This site on a putative aspartyl protease from Mucilaginibacter poses a mixed chemical problem. Acidic and basic side chains lie beside a hydrophobic patch and stretches of exposed backbone, so a binder has to match charge, shape and hydrogen bonding together. The binder here is an antibody Fv, numbered sequentially along each chain. The structures and outcomes are all predictions, with no affinity measurements behind them.

Target: MSYNLKVLTNGLVICEISVVNPGTGKTATCNALIDTGAEITLLCPSVFDELEFNDNQLAEGGTSSLDGDGKSKVAIVDMKLPSTNWTSFRTLVYRKDISKRVEYDAIIGVNILRNYQFVYHGAKKTAWLDEV

Starting Fv: VH: EVKLHQSGAELVNPGASVKISCKAPGYLATEKLMEWVKQRPGHGLEWIGEIYTDTGLTNYNEKFKDKATFTADTSSNTAYMQLSSLTSDDSAVYYCAKVNFLYWGQGTTVTVSS VL: DIELTQSPSSMYASLGERVTITCKASQDVVNFLNWFQQKPGKSPKTLIYHAKNLADGVPSRFSGSGSGQDYSLIISSLEFEDMGIYYCLQGLDVPLTFGGGTKLELK

Predicted starting complex, target first:
Amino acid sequence: MSYNLKVLTNGLVICEISVVNPGTGKTATCNALIDTGAEITLLCPSVFDELEFNDNQLAEGGTSSLDGDGKSKVAIVDMKLPSTNWTSFRTLVYRKDISKRVEYDAIIGVNILRNYQFVYHGAKKTAWLDEV
Amino acid sequence: EVKLHQSGAELVNPGASVKISCKAPGYLATEKLMEWVKQRPGHGLEWIGEIYTDTGLTNYNEKFKDKATFTADTSSNTAYMQLSSLTSDDSAVYYCAKVNFLYWGQGTTVTVSS
Amino acid sequence: DIELTQSPSSMYASLGERVTITCKASQDVVNFLNWFQQKPGKSPKTLIYHAKNLADGVPSRFSGSGSGQDYSLIISSLEFEDMGIYYCLQGLDVPLTFGGGTKLELK
């Protein structure tokens, strides 16, 4: 099954995602950057907090940072590509500030991408995920 | 003090099916995820799978995907697990759990006659 | 699948003794690790969720520590009612998996 991604003029690969709190069904929609250089998957605080996690759903995870403590709230979510049947169940996400970018509020890292064939054809401005 | 209530013990013949119920109290109705666990003497605890009680979506442990079927009735806050094609290996205590395993049922003993 | 190895598999301890039970995961479970107590004929009772958080109604002599792949359950001063079997569970990745258990008996 192939899932098309959007390639921006600057070469960034993005997709719209729907993120679901599995305990309550609360849902948030945002744009995500596809980032093979990220070990982890991130949601900016506004998207993360919109999911209204209870304390029993939250854990504390370590992050690499030059600026501070290296601790972040983490949770397990379900993640979907709207308008497709793609779903990543029980996906670990970190609550973390993302640089001030208008193109995305989330980063999909290799903890997800390693389960797929990611194809990026920069010259053609095409990209997609294939299930393996 | 706070408990999930499971249906009573079952004594069944090999090859039969059994359906175990798990009722959550009303204040847990907003908690969608229900977990199911098997415990055999000498084998510890095994996760069977889970159901999202609002949507009916399921995640099964591959070991149990042909053995267990989960359903739920949101109007009664009750989840069900059906075990099919029973053998002696299915004789165990079965538990339901909710809210990151903070709430457990009392257990349902299934005994498959030999 | 994420494998959890508990140590020891069984032990004897005296009243008032400090008891430590360990759970080692085959990969980082990001503090999605719970601890349970089970007494004979009873359902499991949750002691600790997400590595370090004490569940409601659990005595403060219980605590959890660790991160990454290495986690511990600590009983600061053993009481008679603490006899039973202790299990860890990782809740990070499907299939969810339990440790093999640690049987704690009075010396």

At the start, VH meets the target's P22–T24 loop, D78 and F89, while VL covers the Q57–E60 stretch and a patch formed by V74, I76 and L92. Both chains reach target N56 and R90. Each mutant is made from the incumbent, the best design so far, and compared with it.

With VH Y52V in place, predicted binding stays level. The CDR-H2 tyrosine packs against target P22 and D78 and hydrogen-bonds to D78, whereas valine only grazes P22. Those contacts apparently bring little net benefit, perhaps because the carboxylate is as well served by water. The incumbent keeps tyrosine.

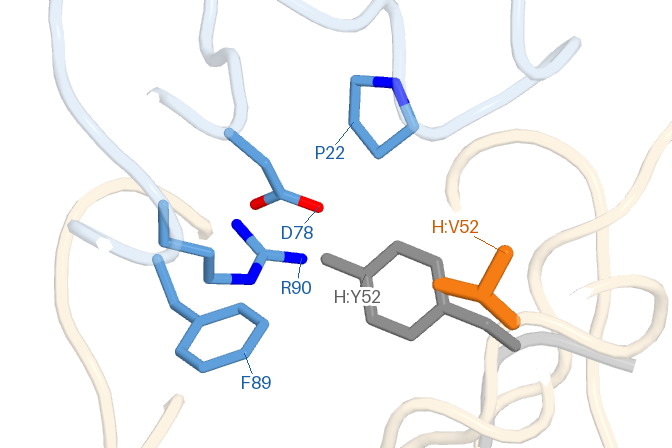
VH Y52V near target P22, D78, F89 and R90, with the old side chain gray, the new one orange and target residues blue. Each close-up shows one of several predicted models, with close polar atoms joined by dashes; the text follows the consensus of the predictions, so the two can differ.

With VL G91S, the binder is expected to bind more tightly, and this mutant becomes the incumbent. Glycine and serine make the same backbone hydrogen bond from CDR-L3 to target R90, so the contacts at this position do not explain the gain.

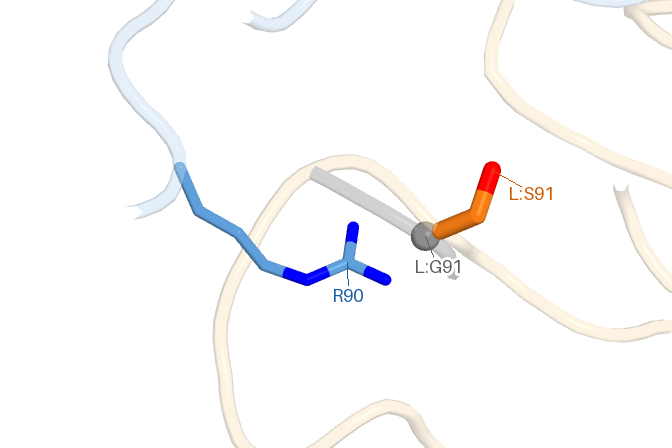
VL G91S beside target R90.

Relative to the incumbent, VH E50N is predicted to be a much poorer binder. The CDR-H2 glutamate forms a salt bridge with target R90, while the shorter, neutral asparagine makes no lasting contact. The losses spread: VH E35 gives up its own salt bridge to R90, VL L96 stops packing against that arginine, and VH L57 leaves target F89. E50 probably helps seat R90 between the two chains, and it stays.

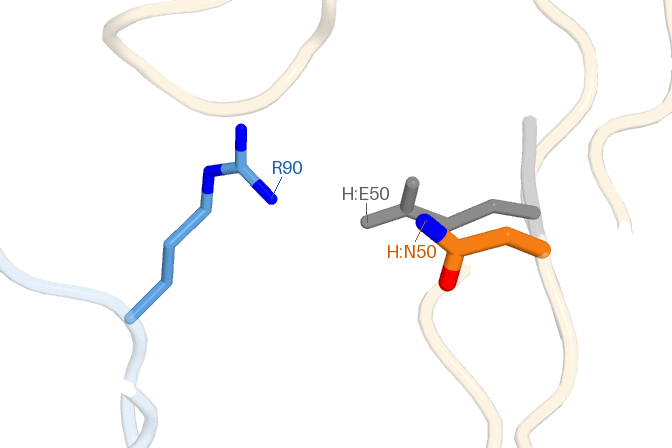
VH E50N beside target R90.

Introducing VH Y52T keeps the computed affinity about where it is, and the mutation is not adopted. Threonine gives up the tyrosine's contacts with target D78 and only brushes P22. The VH E35 and VL L96 contacts with target R90 also disappear, with no evident cost, which suggests they matter less than the E50 salt bridge.

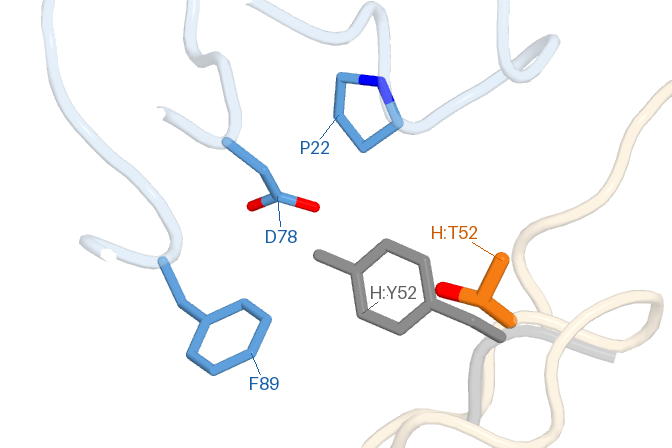
VH Y52T near target P22, D78 and F89.

VH L33Y is predicted to weaken binding, so leucine stays. In CDR-H1 it lies at the fringe of target P22, G23 and R90. Tyrosine packs against P22 and hydrogen-bonds to D78, and VH E31 gains a backbone hydrogen bond with target G23, while VH Y52 loses its packing on D78. That loss is a poor explanation, since replacing Y52 is tolerated. The larger ring may crowd its neighbours, but the contacts leave the cause open.

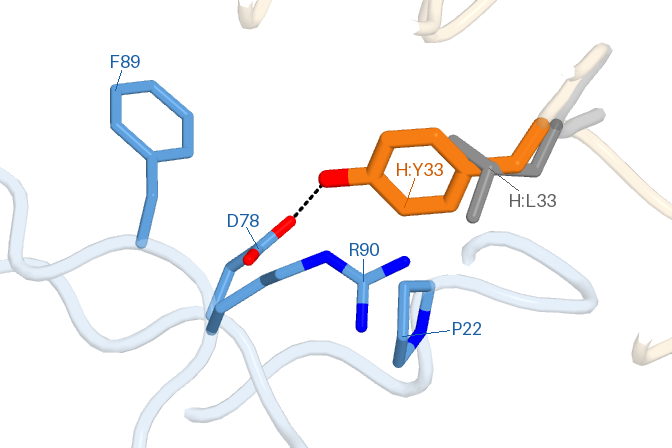
VH L33Y among target P22, D78, F89 and R90.

For VL Y49F, the modelled effect is inconsequential, and the incumbent stands. This framework tyrosine rests against N56 in a short target helix, and phenylalanine does the same. The hydroxyl appears dispensable.

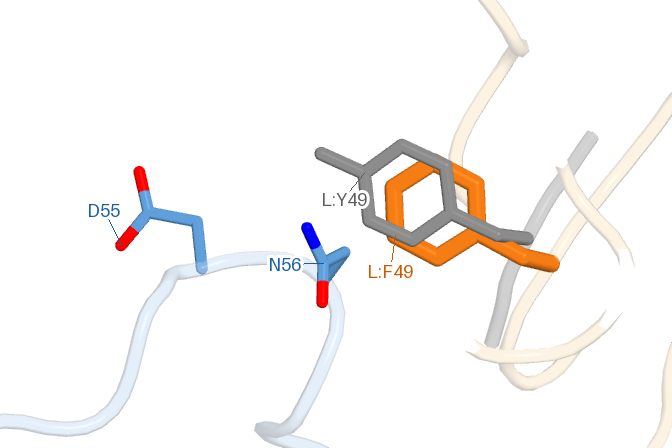
VL Y49F beside target D55 and N56.

With VL Y49A in place, predicted binding falls steeply, and the mutation is discarded. Alanine cannot maintain the contact with target N56. Taken with the phenylalanine result, this points to the ring as the useful part, probably as a broad surface for the asparagine to lie against.

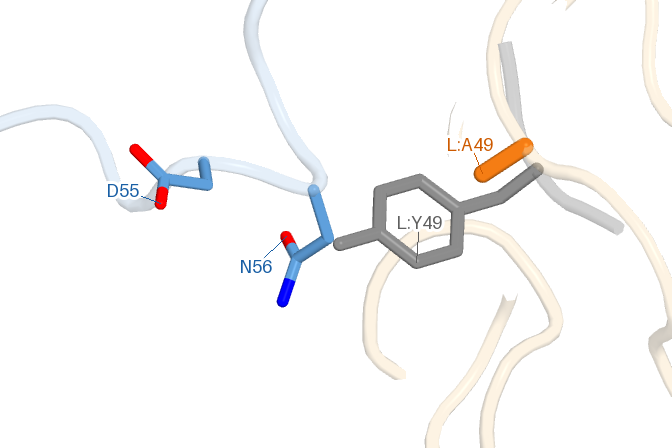
VL Y49A beside target D55 and N56.

With VH Y52R, the binder is expected to bind more tightly, and the mutation joins VL G91S in the incumbent. Arginine replaces the tyrosine's packing and neutral hydrogen bond with a salt bridge to target D78. It also brings a positive charge close to target R90, but the favorable pairing seems to outweigh the repulsion. As tyrosine, valine and threonine are interchangeable here, charge is the likeliest source of the gain.

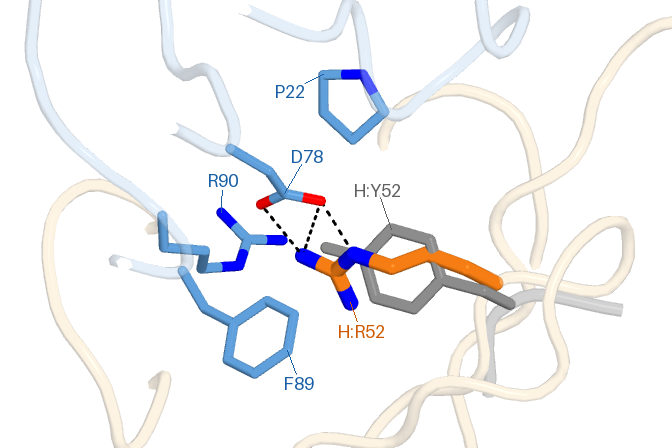
VH Y52R among target P22, D78, F89 and R90.

Relative to this incumbent, VL D93E is modelled as an equivalent binder and is not kept. The CDR-L3 aspartate has no persistent target contact. The longer glutamate just reaches target R114, without forming a salt bridge.

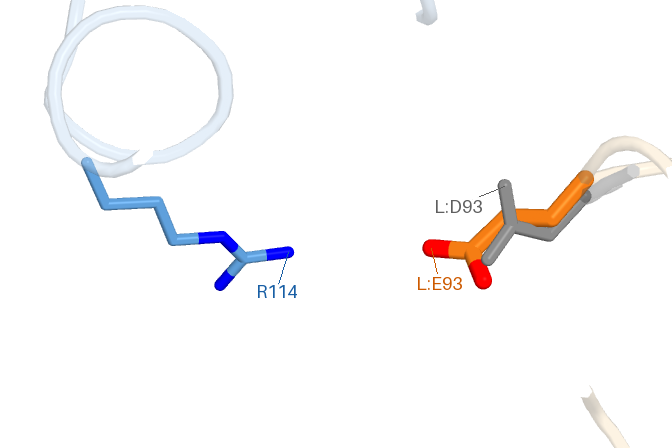
VL D93E near target R114.

Introducing VL S91G, a return to the original glycine, leaves the predicted affinity about the same. The backbone hydrogen bond to target R90 again survives the exchange. Serine stays in the incumbent, but its earlier advantage does not show with VH R52 present, so that benefit may be marginal or dependent on context.

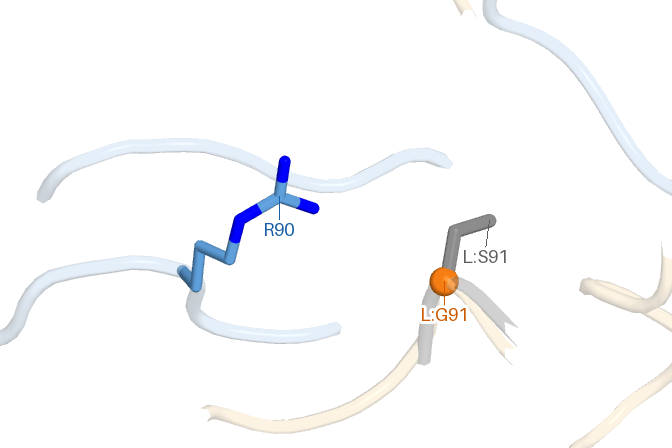
VL S91G beside target R90.

VL V30A is predicted to weaken binding, and valine is retained. This CDR-L1 residue packs against L92 on a target strand, whereas alanine makes only glancing contact with target A59, E60, V74 and L92. Removing two methyl groups probably leaves the edge of the hydrophobic patch poorly covered.

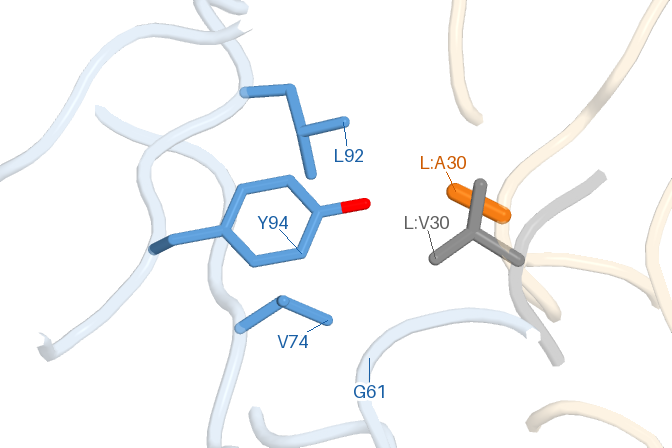
VL V30A near target G61, V74, L92 and Y94.

For VH E50P, the computed effect is detrimental, and the incumbent is unchanged. Proline loses both the packing and the salt bridge with target R90. The bridges from VH E35 to R90 and from VH R52 to target D78 go as well. Proline may disturb the local backbone, but what it shares with asparagine is the missing carboxylate, which suggests that E50 supports a wider network of charges.

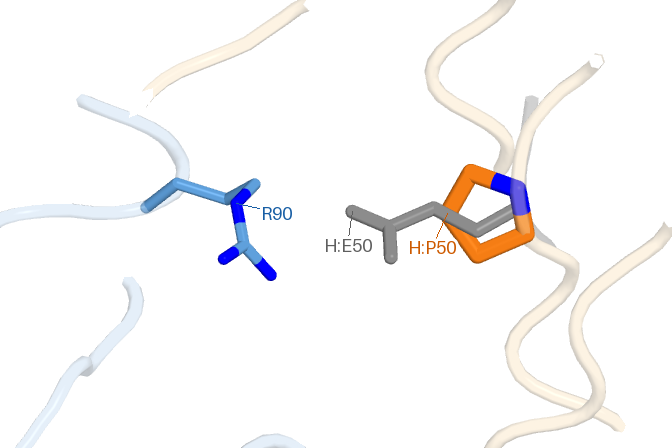
VH E50P beside target R90.

With VL N31F in place, predicted binding falls sharply, so asparagine stays. Its side chain hydrogen-bonds from CDR-L1 to the backbone of target E60. Phenylalanine packs against E60 and G61 but cannot make that bond. Covering a polar backbone group without giving it a partner is a plausible source of the penalty.

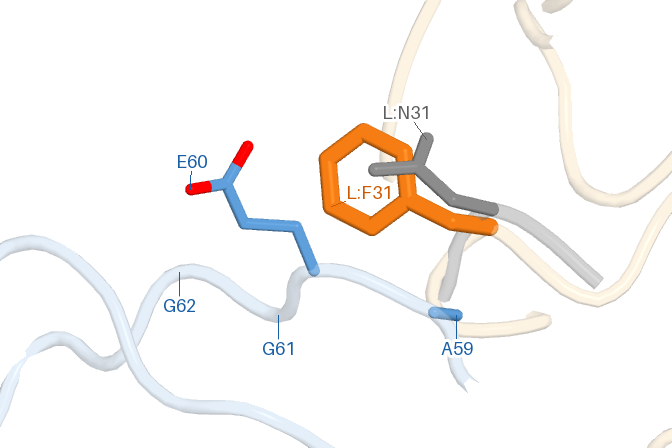
VL N31F beside target A59, E60, G61 and G62.

With VH K32P, the binder is expected to bind far less tightly, and the mutation is dropped. Both residues pack against target G23 and T24, but only lysine makes the main-chain hydrogen bond between CDR-H1 and G23. Proline has no amide hydrogen and restricts backbone geometry, and either could break this pairing. The result says little about whether the lysine's charge matters.

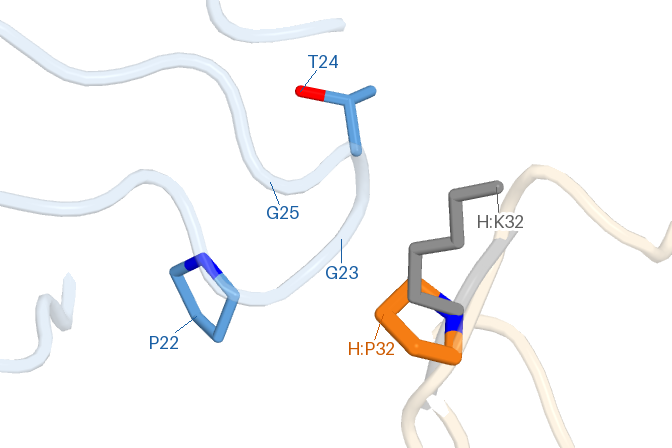
VH K32P against the target's P22, G23, T24 and G25.

Relative to the incumbent, VH T58I is predicted to be an equivalent binder and is left out. The CDR-H2 threonine only skims target F89, and isoleucine makes no sustained contact. The added hydrophobic surface seems to have no partner.

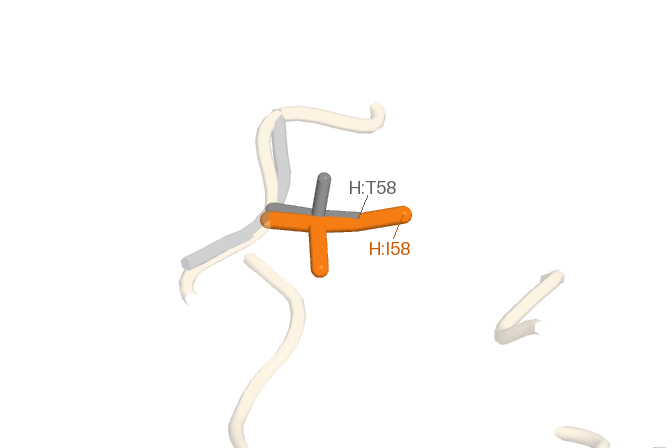
VH T58I, with no target residue close enough to be drawn.

Introducing VL Y49F, this time alongside VH R52, again preserves the modelled affinity. Either ring lies against target N56, which supports the view that the hydroxyl adds little. The incumbent keeps tyrosine.

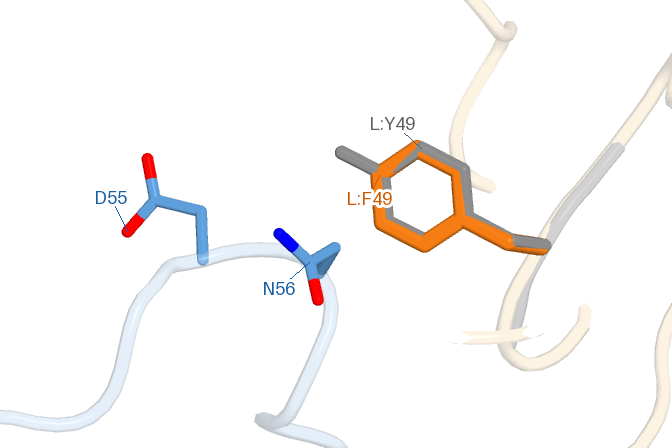
VL Y49F in the VH R52 background, beside target D55 and N56.

VH T30K is predicted to leave binding essentially unchanged and is not carried forward. Threonine and lysine both make only slight contact from CDR-H1 with target G23 and T24, and the new charge finds no acidic partner on the target.

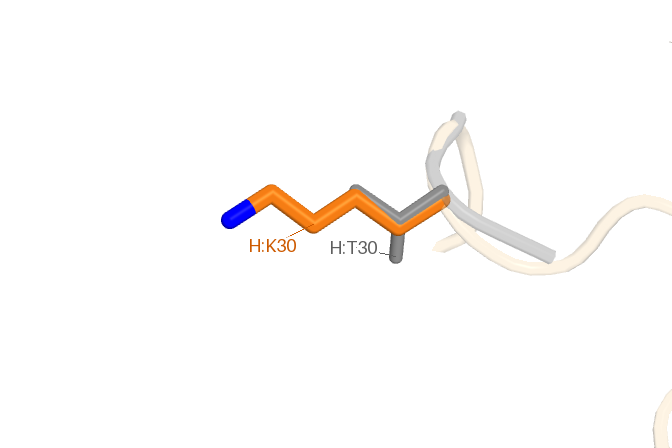
VH T30K, with no target residue close enough to be drawn.

The best design overall carries VL G91S and VH Y52R. It is predicted to bind far better than the starting Fv, with moderate confidence in the modelled interface.

Final Fv: VH: EVKLHQSGAELVNPGASVKISCKAPGYLATEKLMEWVKQRPGHGLEWIGEIRTDTGLTNYNEKFKDKATFTADTSSNTAYMQLSSLTSDDSAVYYCAKVNFLYWGQGTTVTVSS VL: DIELTQSPSSMYASLGERVTITCKASQDVVNFLNWFQQKPGKSPKTLIYHAKNLADGVPSRFSGSGSGQDYSLIISSLEFEDMGIYYCLQSLDVPLTFGGGTKLELK

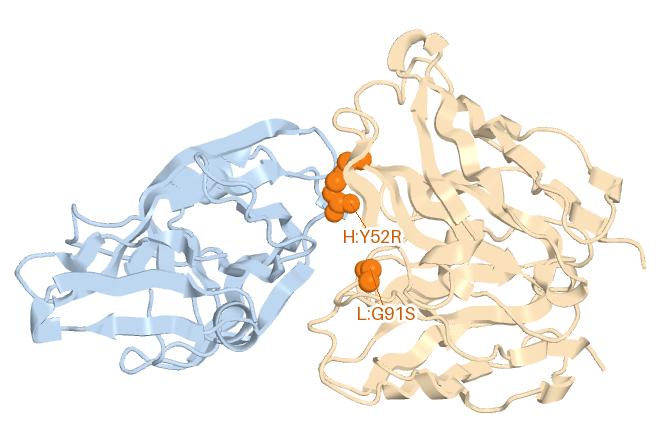
The final complex, with the target pale blue, the binder pale orange and the side chains that differ from the start shown as orange spheres.

The predictions favor a binder that answers both target R90 and target D78 with opposite charges: glutamate at VH 50 for the first and arginine at VH 52 for the second. They also favor an aromatic ring at VL 49 against target N56, a hydrophobic side chain with valine's bulk at VL 30 against target L92, and a hydrogen-bonding side chain such as asparagine at VL 31 for the backbone of target E60. VH 32 should keep a backbone able to pair with target G23. Serine at VL 91 is reasonable to retain, although the evidence for it is mixed. VL F32 on the hydrophobic patch and VL H50 along target Q57–A59 make broad contacts, but their importance is untested.

The predictions argue against removing the charge at VH 50, shrinking VL 30 or VL 49 to alanine, placing proline at VH 32, and putting aromatic bulk at VH 33 or VL 31, even where it adds contacts. The substitutions tried at the periphery, at VH 30, VH 58 and VL 93, make little predicted difference.